Changing a nanobody against a helix-turn-helix transcriptional regulator

The target is a helix-turn-helix transcriptional regulator from Bacteroidota: MKLNNPDLKNDKKQTTSGKKESCTKIIQPVQDALYVLSGKWKLPIIISLTYGNKRFSQMAREIPKITDRMLAKELRELEINQLVKRKVYDSIPVMVEYSLTEYGKTLNPAIDELYKWGVQHRKKIIGKD

The starting binder is a nanobody, numbered sequentially along its chain: EVQLVESGGGLVQPGGSLRLSCTTSTSGYPPYRMGWYRQAPGKQRELVASISLILQIKYADSMKGRFTISRDNARNTVFLEMNNLTTEDTAVYYCNARLVIGTGGTEAYWGQGTQVTVSS

Backbone model:
């Protein structure tokens, strides 16, 4: 059936891939976000920094089971992606502090929704908190 | 069980400042959003400001610039700093907390209110 519009020029199937392209348009930006936030530790680090600027050792203590090597690697990746910034203070000893950039803070609404869904999910799968 | 304890209200002259605080206690996960509403005599309760667990802030338009909301997540406490108060800010101020109730919905819990009176 169907093509009722011959637009014809060619009838080729104008692929009804409008549905496919619509799905692709939803999947692609979600995949881009996942690519930037990939790994077990990036969101926990971002959450830690939302509560305040922190030194490396503070984050290492707050985030369960992260090793220093992994924290250093994850912070460098977040800095490359412009989500986190590192500031060196002239003090004795030298103090290095990490914070979210303004761009990094734009993740906050998404993190709020992940939290809401995560609480629901834990209640469904694990039962009581 | 959720309990909200407000404090910080009182009488202040026009142009003055007050700081409200509200502490939430709960046996489960912390509220995903807390905030302040107010109700003046004869008026409907209206939003003043709210703040999420990840510090996303929303202000009613009329409060921008005079009121500042903040949140101490370690103590589950939300603060409202109110500056340059006028008699039109006289109202009962209520703390509000929103918690996830399981099916993707939320439920609101309210404090008992603290009176703010601005008069000369």
């Amino acid at each position: 059936m169907k093509l009722n519009n011959p637009d014809l020029k060619n009838d080729k199937k104008q692929t009804t891939s409008g549905k496919k392209e619509s799905c692709t348009k939803i999947i692609q930006p979600v995949q881009d976000a996942l690519y930037v936030l990939s790994g077990k530790w990036k969101l926990p680090i971002i959450i830690s920094l939302t509560y305040g600027n922190k030194r490396f050792s503070q984050m290492a203590r707050e985030i369960p089971k992260i090793t220093d090597r992994m924290l250093a690697k994850e912070l460098r990746e977040l800095e490359i992606n412009q989500l986190v910034k590192r500031k060196v203070y002239d003090s004795i000893p030298v103090m290095v502090e990490y914070s979210l950039t303004e761009y990094g803070k734009t993740l906050n609404p998404a993190i709020d929704e992940l939290y809401k869904w995560g609480v629901q999910h834990r209640k469904k799968i694990i039962g009581k908190d | 069980e959720v309990q909200l304890v407000e404090s910080g209200g009182g009488l202040v002259q026009p142009g003055g400042s007050l700081r409200l605080s509200c502490t939430t206690s709960t046996s489960g996960y912390p509220p995903y959003r807390m905030g302040w509403y107010r109700q003046a005599p004869g008026k409907q309760r209206e939003l003043v400001a709210s703040i999420s667990l990840i510090l996303q802030i929303k202000y009613a338009d009329s409060m921008k610039g005079r009121f500042t909301i903040s949140r101490d997540n370690a103590r589950n406490t939300v603060f409202l700093e109110m500056n340059n108060l006028t008699t039109e800010d006289t109202a009962v101020y209520y703390c509000n907390a929103r918690l996830v109730i399981g099916t993707g919905g939320t439920e609101a819990y309210w404090g008992q209110g603290t009176q703010v009176t601005v008069s000369s």

All structures and binding outcomes here are computed predictions, and none is a measurement.

If V100I goes into the starting binder's CDR3, is the complex more or less stable? Result: less stable, the model predicts. V100 rests against the target's K116 and V119, and its backbone hydrogen-bonds to the target's K123. With isoleucine the binder cannot be placed reliably, so there are no new contacts to compare. The change adds only one carbon, which suggests that this spot has little spare room. V100 stays.

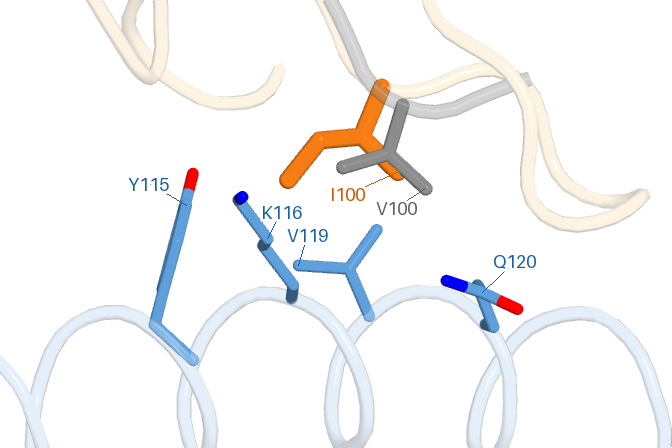
V100I beside the target's Y115, K116, V119 and Q120, with the old side chain gray, the new one orange and target residues blue. Here and below, any dashes link polar atoms that lie close in one sampled model; the text follows the consensus of the predictions, so the two can differ.

Does L53Y, in CDR2, make a better or a worse binder? Result: a worse binder, by prediction. L53 lies against the ring of the target's Y115, while the tyrosine variant has no dependable modelled position. Two aromatic rings can stack well, but they need space and the proper angle, and this site may offer neither. The starting design remains the running best.

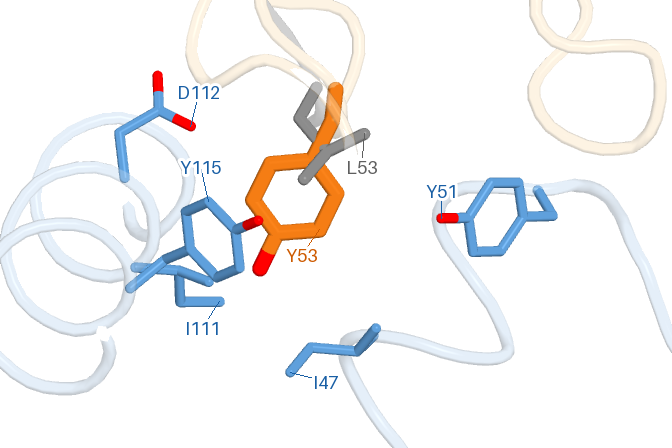
L53Y with the target's I47, Y51, I111, D112 and Y115.

Is I54Q, also in CDR2, likely to make the binder stickier toward the target? Result: no, it is predicted to be less sticky. I54 nestles among the target's I47, T50, N108, I111 and D112, with a backbone hydrogen bond to N108. How the glutamine variant would sit is uncertain. A polar amide probably makes a poor substitute for hydrocarbon beside the target's isoleucines, since it must shed water to enter. The change is dropped.

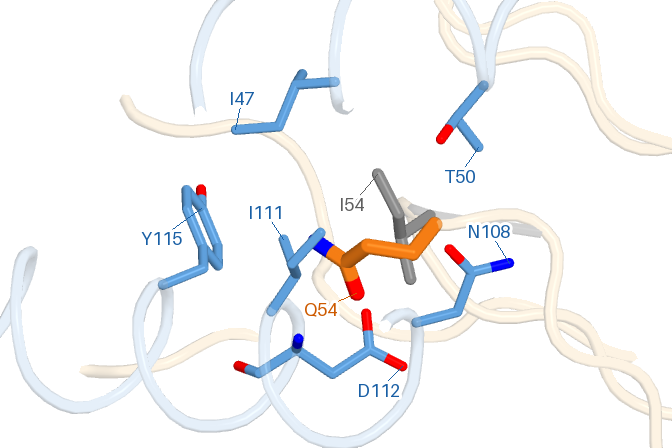
I54Q, overlaid on the earlier design's pose, among the target's I47, T50, N108, I111, D112 and Y115.

How does S52H, in CDR2, alter the interaction with the target? Result: the predicted strength is about the same. S52 hydrogen-bonds to the target's D112. Histidine keeps that bond and also leans on the aspartate, while the binder's I54 loses contact with the target's I47. Both serine and histidine can donate a hydrogen bond to a carboxylate, which may be why they perform alike. S52 is retained.

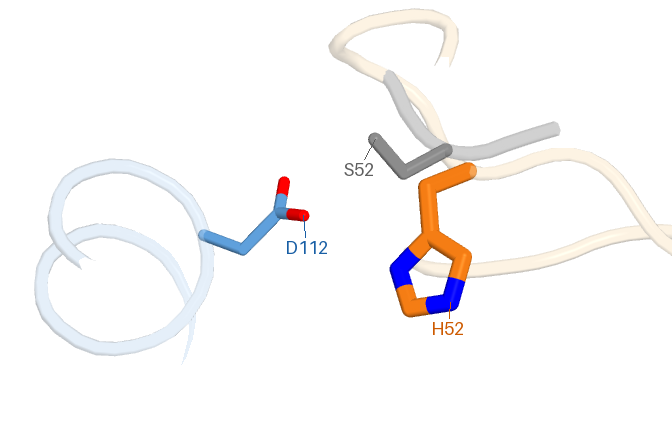
S52H next to the target's D112.

Is it true that Q56T, in CDR2, leaves binding unaffected? Result: no, predicted binding rises. Q56 lies against the target's P109, whereas the shorter threonine hydrogen-bonds to the target's D112. The binder's R33 also gains a salt bridge to D112, and its T103 meets the target's K124. In exchange, the binder's I54 and N73 lose contact with the target's I47 and Y51, respectively. The added polar partners for the aspartate plausibly outweigh these losses. Q56T is carried forward in the new running best.

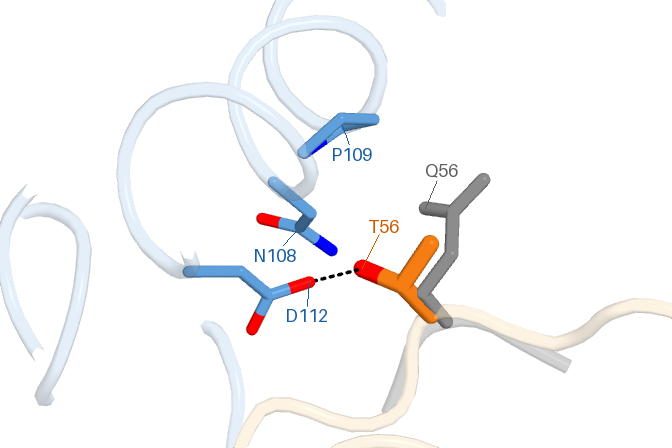
Q56T with the target's N108, P109 and D112.

How does the P30V variant, changed in CDR1, stack up against the running best? Result: behind it in predicted binding. The backbone of P30 hydrogen-bonds to the target's Y115, but valine only grazes that residue. The binder's Y29 picks up the target's K123, and its T103 lets go of the target's K124. Proline restricts the backbone, so it may hold the loop in the shape that the hydrogen bond needs. P30 stays.

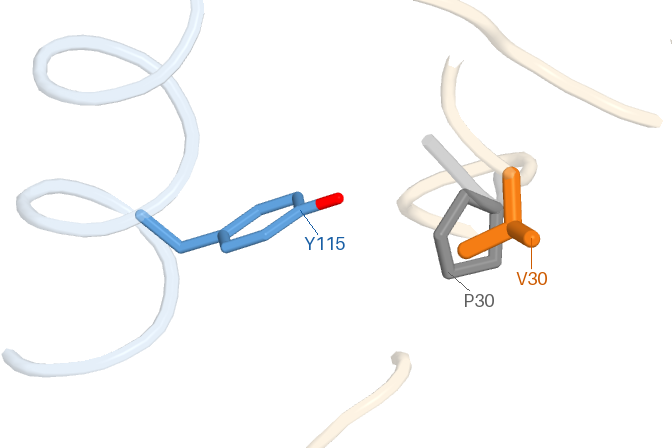
P30V beside the target's Y115.

With T106Q in CDR3, is the complex more or less stable? Result: about equally stable in the model. T106 has no consistent contact with the target, and the longer glutamine just brushes the target's K116. So slight a touch probably contributes little, and the running best is unchanged.

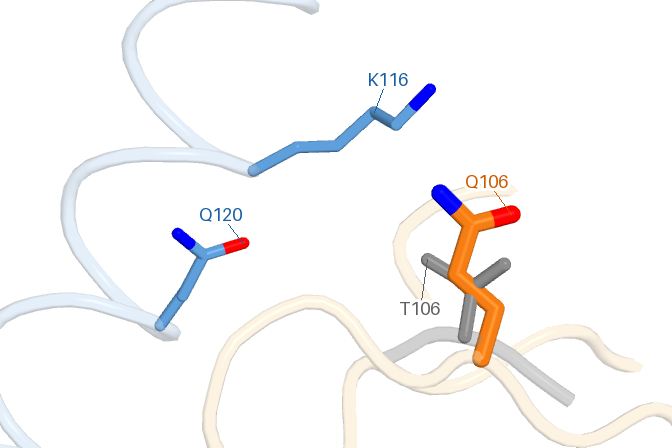
T106Q near the target's K116 and Q120.

Does Y32S, in CDR1, give a better or a worse binder? Result: neither; predicted binding stays comparable. Serine, like tyrosine, contacts the target's Y115 and K116. The binder does lose the R33 salt bridge to the target's D112, the T103 contact with the target's K124, and the G104 backbone hydrogen bond to the target's Q120. Apparently neither the ring nor those links are essential here. Y32 is kept.

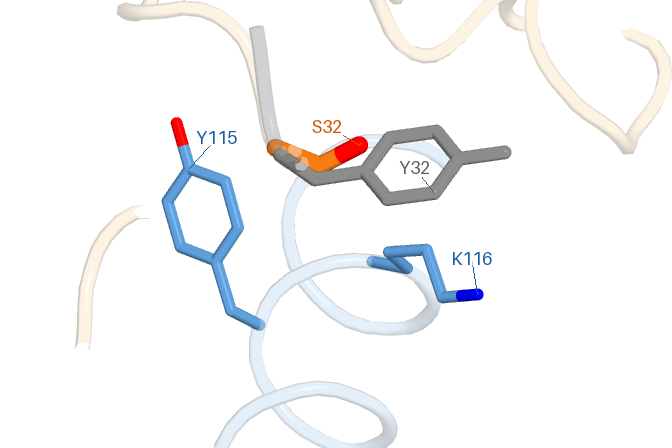
Y32S with the target's Y115 and K116.

Is L53S likely to make the binder stickier? Result: no, stickiness is expected to be unchanged. In the running best, L53 touches the target's Y115 and makes a backbone hydrogen bond to the target's Y51, and serine does both too. The binder's Y32 shifts from the target's Y115 to D112 and E113, its T106 reaches the target's K116, and its T103 leaves the target's K124. Position 53 seems to tolerate a smaller side chain more readily than a large ring. The change is not adopted.

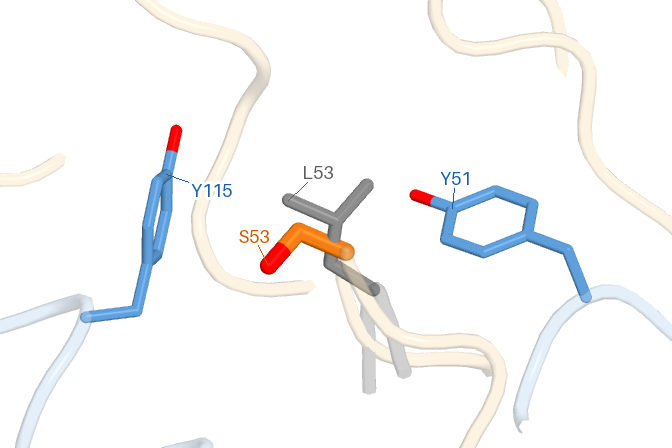
L53S with the target's Y51 and Y115.

What does S52L do to the interaction with the target? Result: it is predicted to weaken it greatly. Leucine has no side-chain donor to replace the serine's hydrogen bond to the target's D112, and the model finds no convincing arrangement for the complex. Histidine was tolerated here, so size alone is an unlikely cause. More probably, a greasy group is unwelcome against a charged carboxylate. S52 stays.

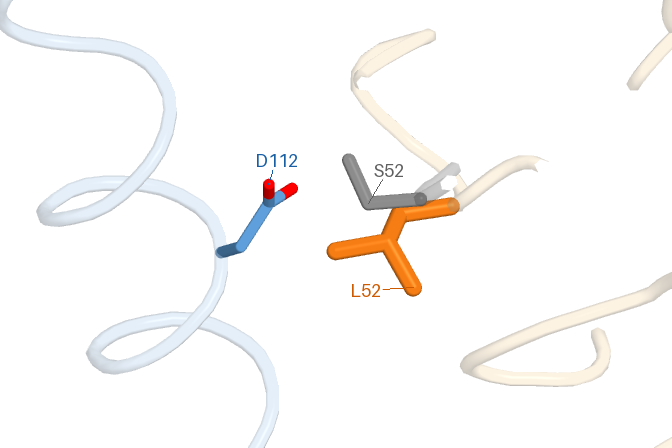
S52L next to the target's D112.

Is it true that S27R, in CDR1, leaves binding unaffected? Result: yes, essentially unaffected in the prediction. Serine and arginine each make only glancing contact with the target's D129. Opposite charges might suggest a salt bridge, but none appears, perhaps because D129 sits in a loop at the very end of the target chain. The running best stands.

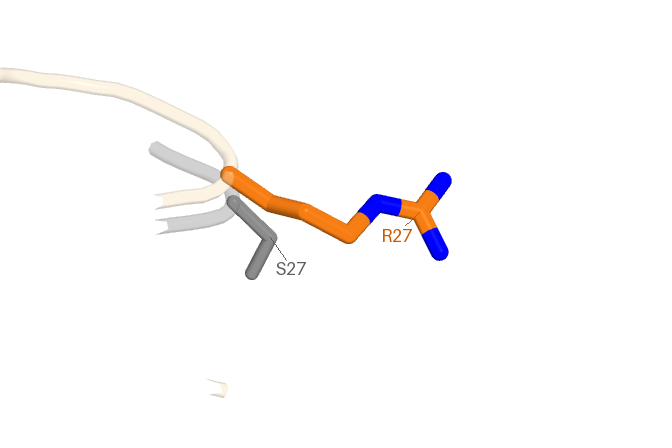
S27R, with no target residue close enough to be drawn.

How does the G104L variant, changed in CDR3, compare with the running best? Result: roughly level in computed binding. The glycine backbone hydrogen-bonds to the target's Q120, while leucine merely skims that residue. This bond also vanished without a clear cost in Y32S, so it appears dispensable. The binder keeps G104.

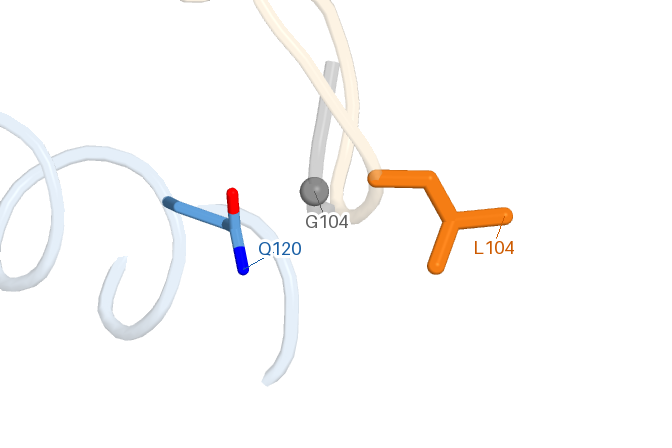
G104L near the target's Q120.

If S52Y goes in, is the complex more or less stable? Result: less stable, as modelled. Tyrosine presses against the target's D112 without making the serine's hydrogen bond. The binder's R33 loses its salt bridge to D112, and its T103 loses the target's K124. Meanwhile the binder's Y32 moves from the target's Y115 to D112 and E113, and its I54 gains the target's T50. Tyrosine has a hydroxyl, but at the far end of a ring it is probably out of position to do the serine's job. The change is dropped.

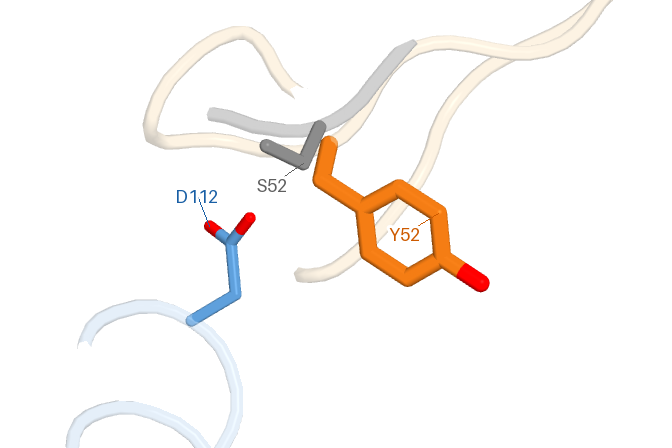
S52Y next to the target's D112.

Does I54L make this a better or a worse binder? Result: a better binder, the model predicts. In the running best, I54 contacts the target's N108, I111 and D112. Leucine keeps these, reaches the target's I47 and T50, and makes backbone hydrogen bonds to N108 and D112. The binder's Y32 trades the target's Y115 for D112 and a hydrogen bond to E113, while the binder's R33 salt bridge and T103 contact disappear. Leucine is hydrophobic like isoleucine, and unlike glutamine, but branches farther from the backbone, which may let it seat more fully. I54L joins Q56T in the running best.

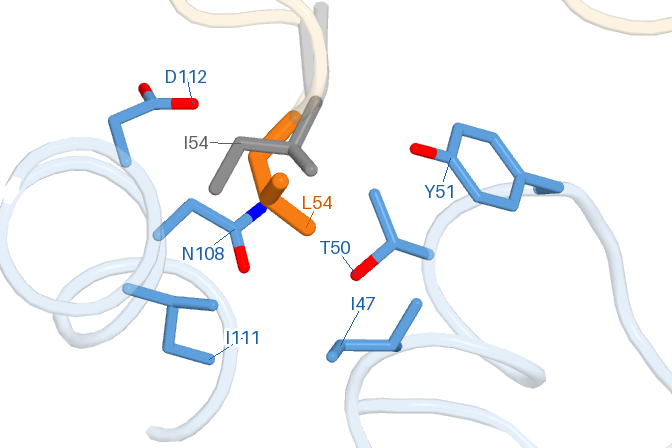
I54L among the target's I47, T50, Y51, N108, I111 and D112.

Is S52P likely to make the binder stickier toward the target? Result: no, it is predicted to be far less sticky. Proline touches the target's D112 but cannot donate a hydrogen bond to it. The binder's T56 loses its own bond to D112 as well, and a new contact between the binder's L54 and the target's Y51 does not appear to compensate. The aspartate is probably left short of polar partners, and proline may also distort the loop. S52 remains.

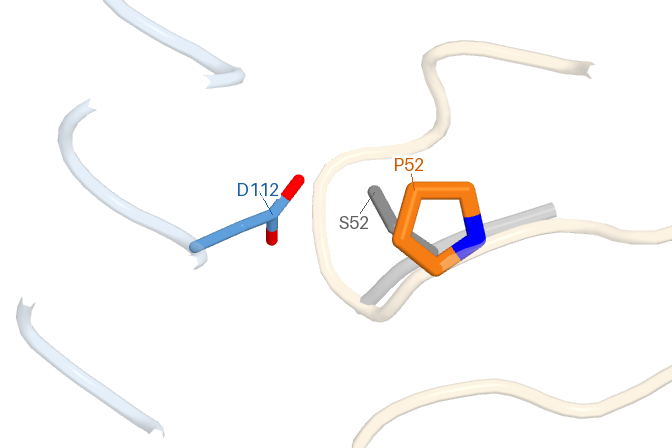
S52P next to the target's D112.

How does I101T, in CDR3, affect the interaction? Result: it likely makes no difference to predicted binding. Isoleucine and threonine both sit at the fringe of the target's Q120 and K123. With so little contact, it seems not to matter whether the side chain is greasy or polar. I101 is retained.

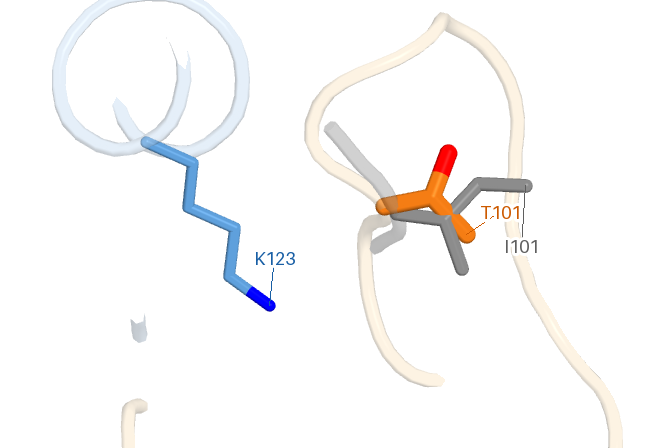
I101T near the target's K123.

Is it true that L53F leaves binding unaffected? Result: no, predicted binding drops. Phenylalanine keeps leucine's backbone hydrogen bond to the target's Y51 and its contact with the target's Y115, so the contacts do not explain the decline. Tyrosine also fared worse here while serine was tolerated, which hints that an aromatic ring is too bulky. The change is not kept.

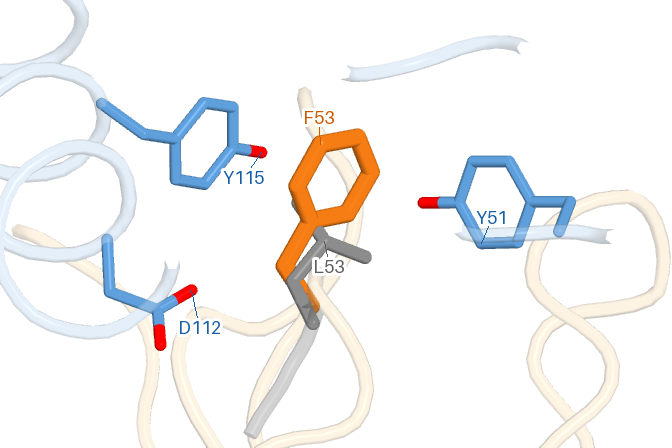
L53F with the target's Y51, D112 and Y115.

How does the L53I variant stack up against the running best? Result: ahead of it in predicted binding. Isoleucine, like leucine, lies against the target's Y115 and bonds through its backbone to the target's Y51, so the contacts leave the gain unexplained. Branching close to the backbone may fit this space better or steady the loop. L53I is carried forward.

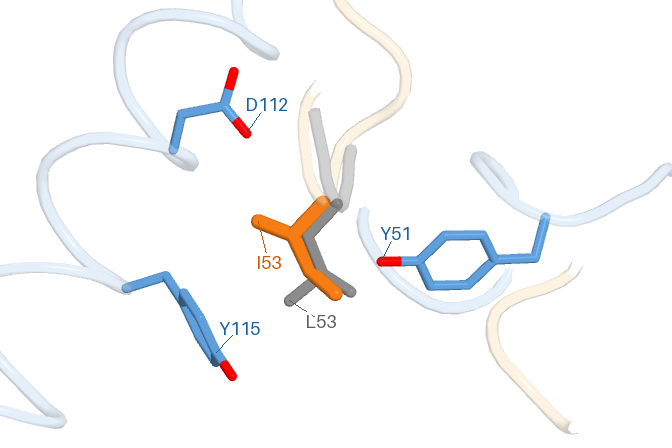
L53I with the target's Y51, D112 and Y115.

The best design overall combines Q56T, I54L and L53I, all in CDR2. Its interface is modelled with confidence, and it is predicted to bind far better than the start. Its sequence is: EVQLVESGGGLVQPGGSLRLSCTTSTSGYPPYRMGWYRQAPGKQRELVASISILLTIKYADSMKGRFTISRDNARNTVFLEMNNLTTEDTAVYYCNARLVIGTGGTEAYWGQGTQVTVSS

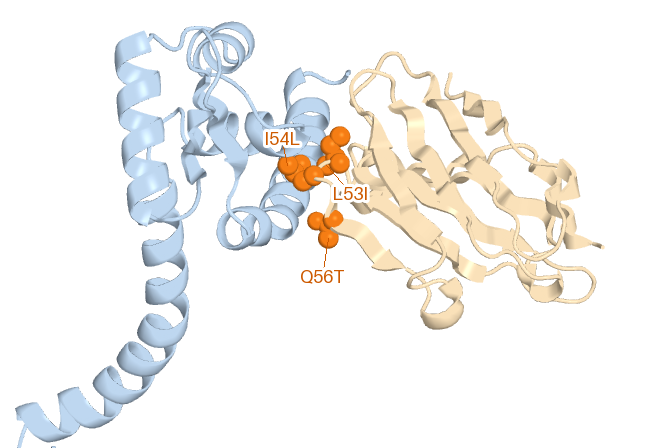
The whole final complex, with the target pale blue, the binder pale orange and the side chains that differ from the start shown as orange spheres.

Against this target, the predictions favor a CDR2 that combines hydrogen-bond donors with well-fitted aliphatic side chains. The target's D112 is best served by small hydroxyl residues, serine at binder position 52 and threonine at 56. Histidine is tolerated at 52, but leucine, tyrosine and proline, none of which shows that hydrogen bond, are to be avoided. At binder position 54, leucine is favored for the patch around the target's I47, T50 and I111, and polar glutamine is disfavored. At 53, beside the target's Y51 and Y115, isoleucine does best and aromatic rings do poorly.

Outside CDR2, the predictions favor keeping the binder's P30, whose backbone bonds to the target's Y115, and its V100, against the target's K116 and V119, where even isoleucine is a setback. The binder's Y29, L55 and N73 also contact the target, but their preferences are untested. The changes tried at binder positions 27, 32, 101, 104 and 106 leave predicted binding about level, so these positions appear more forgiving.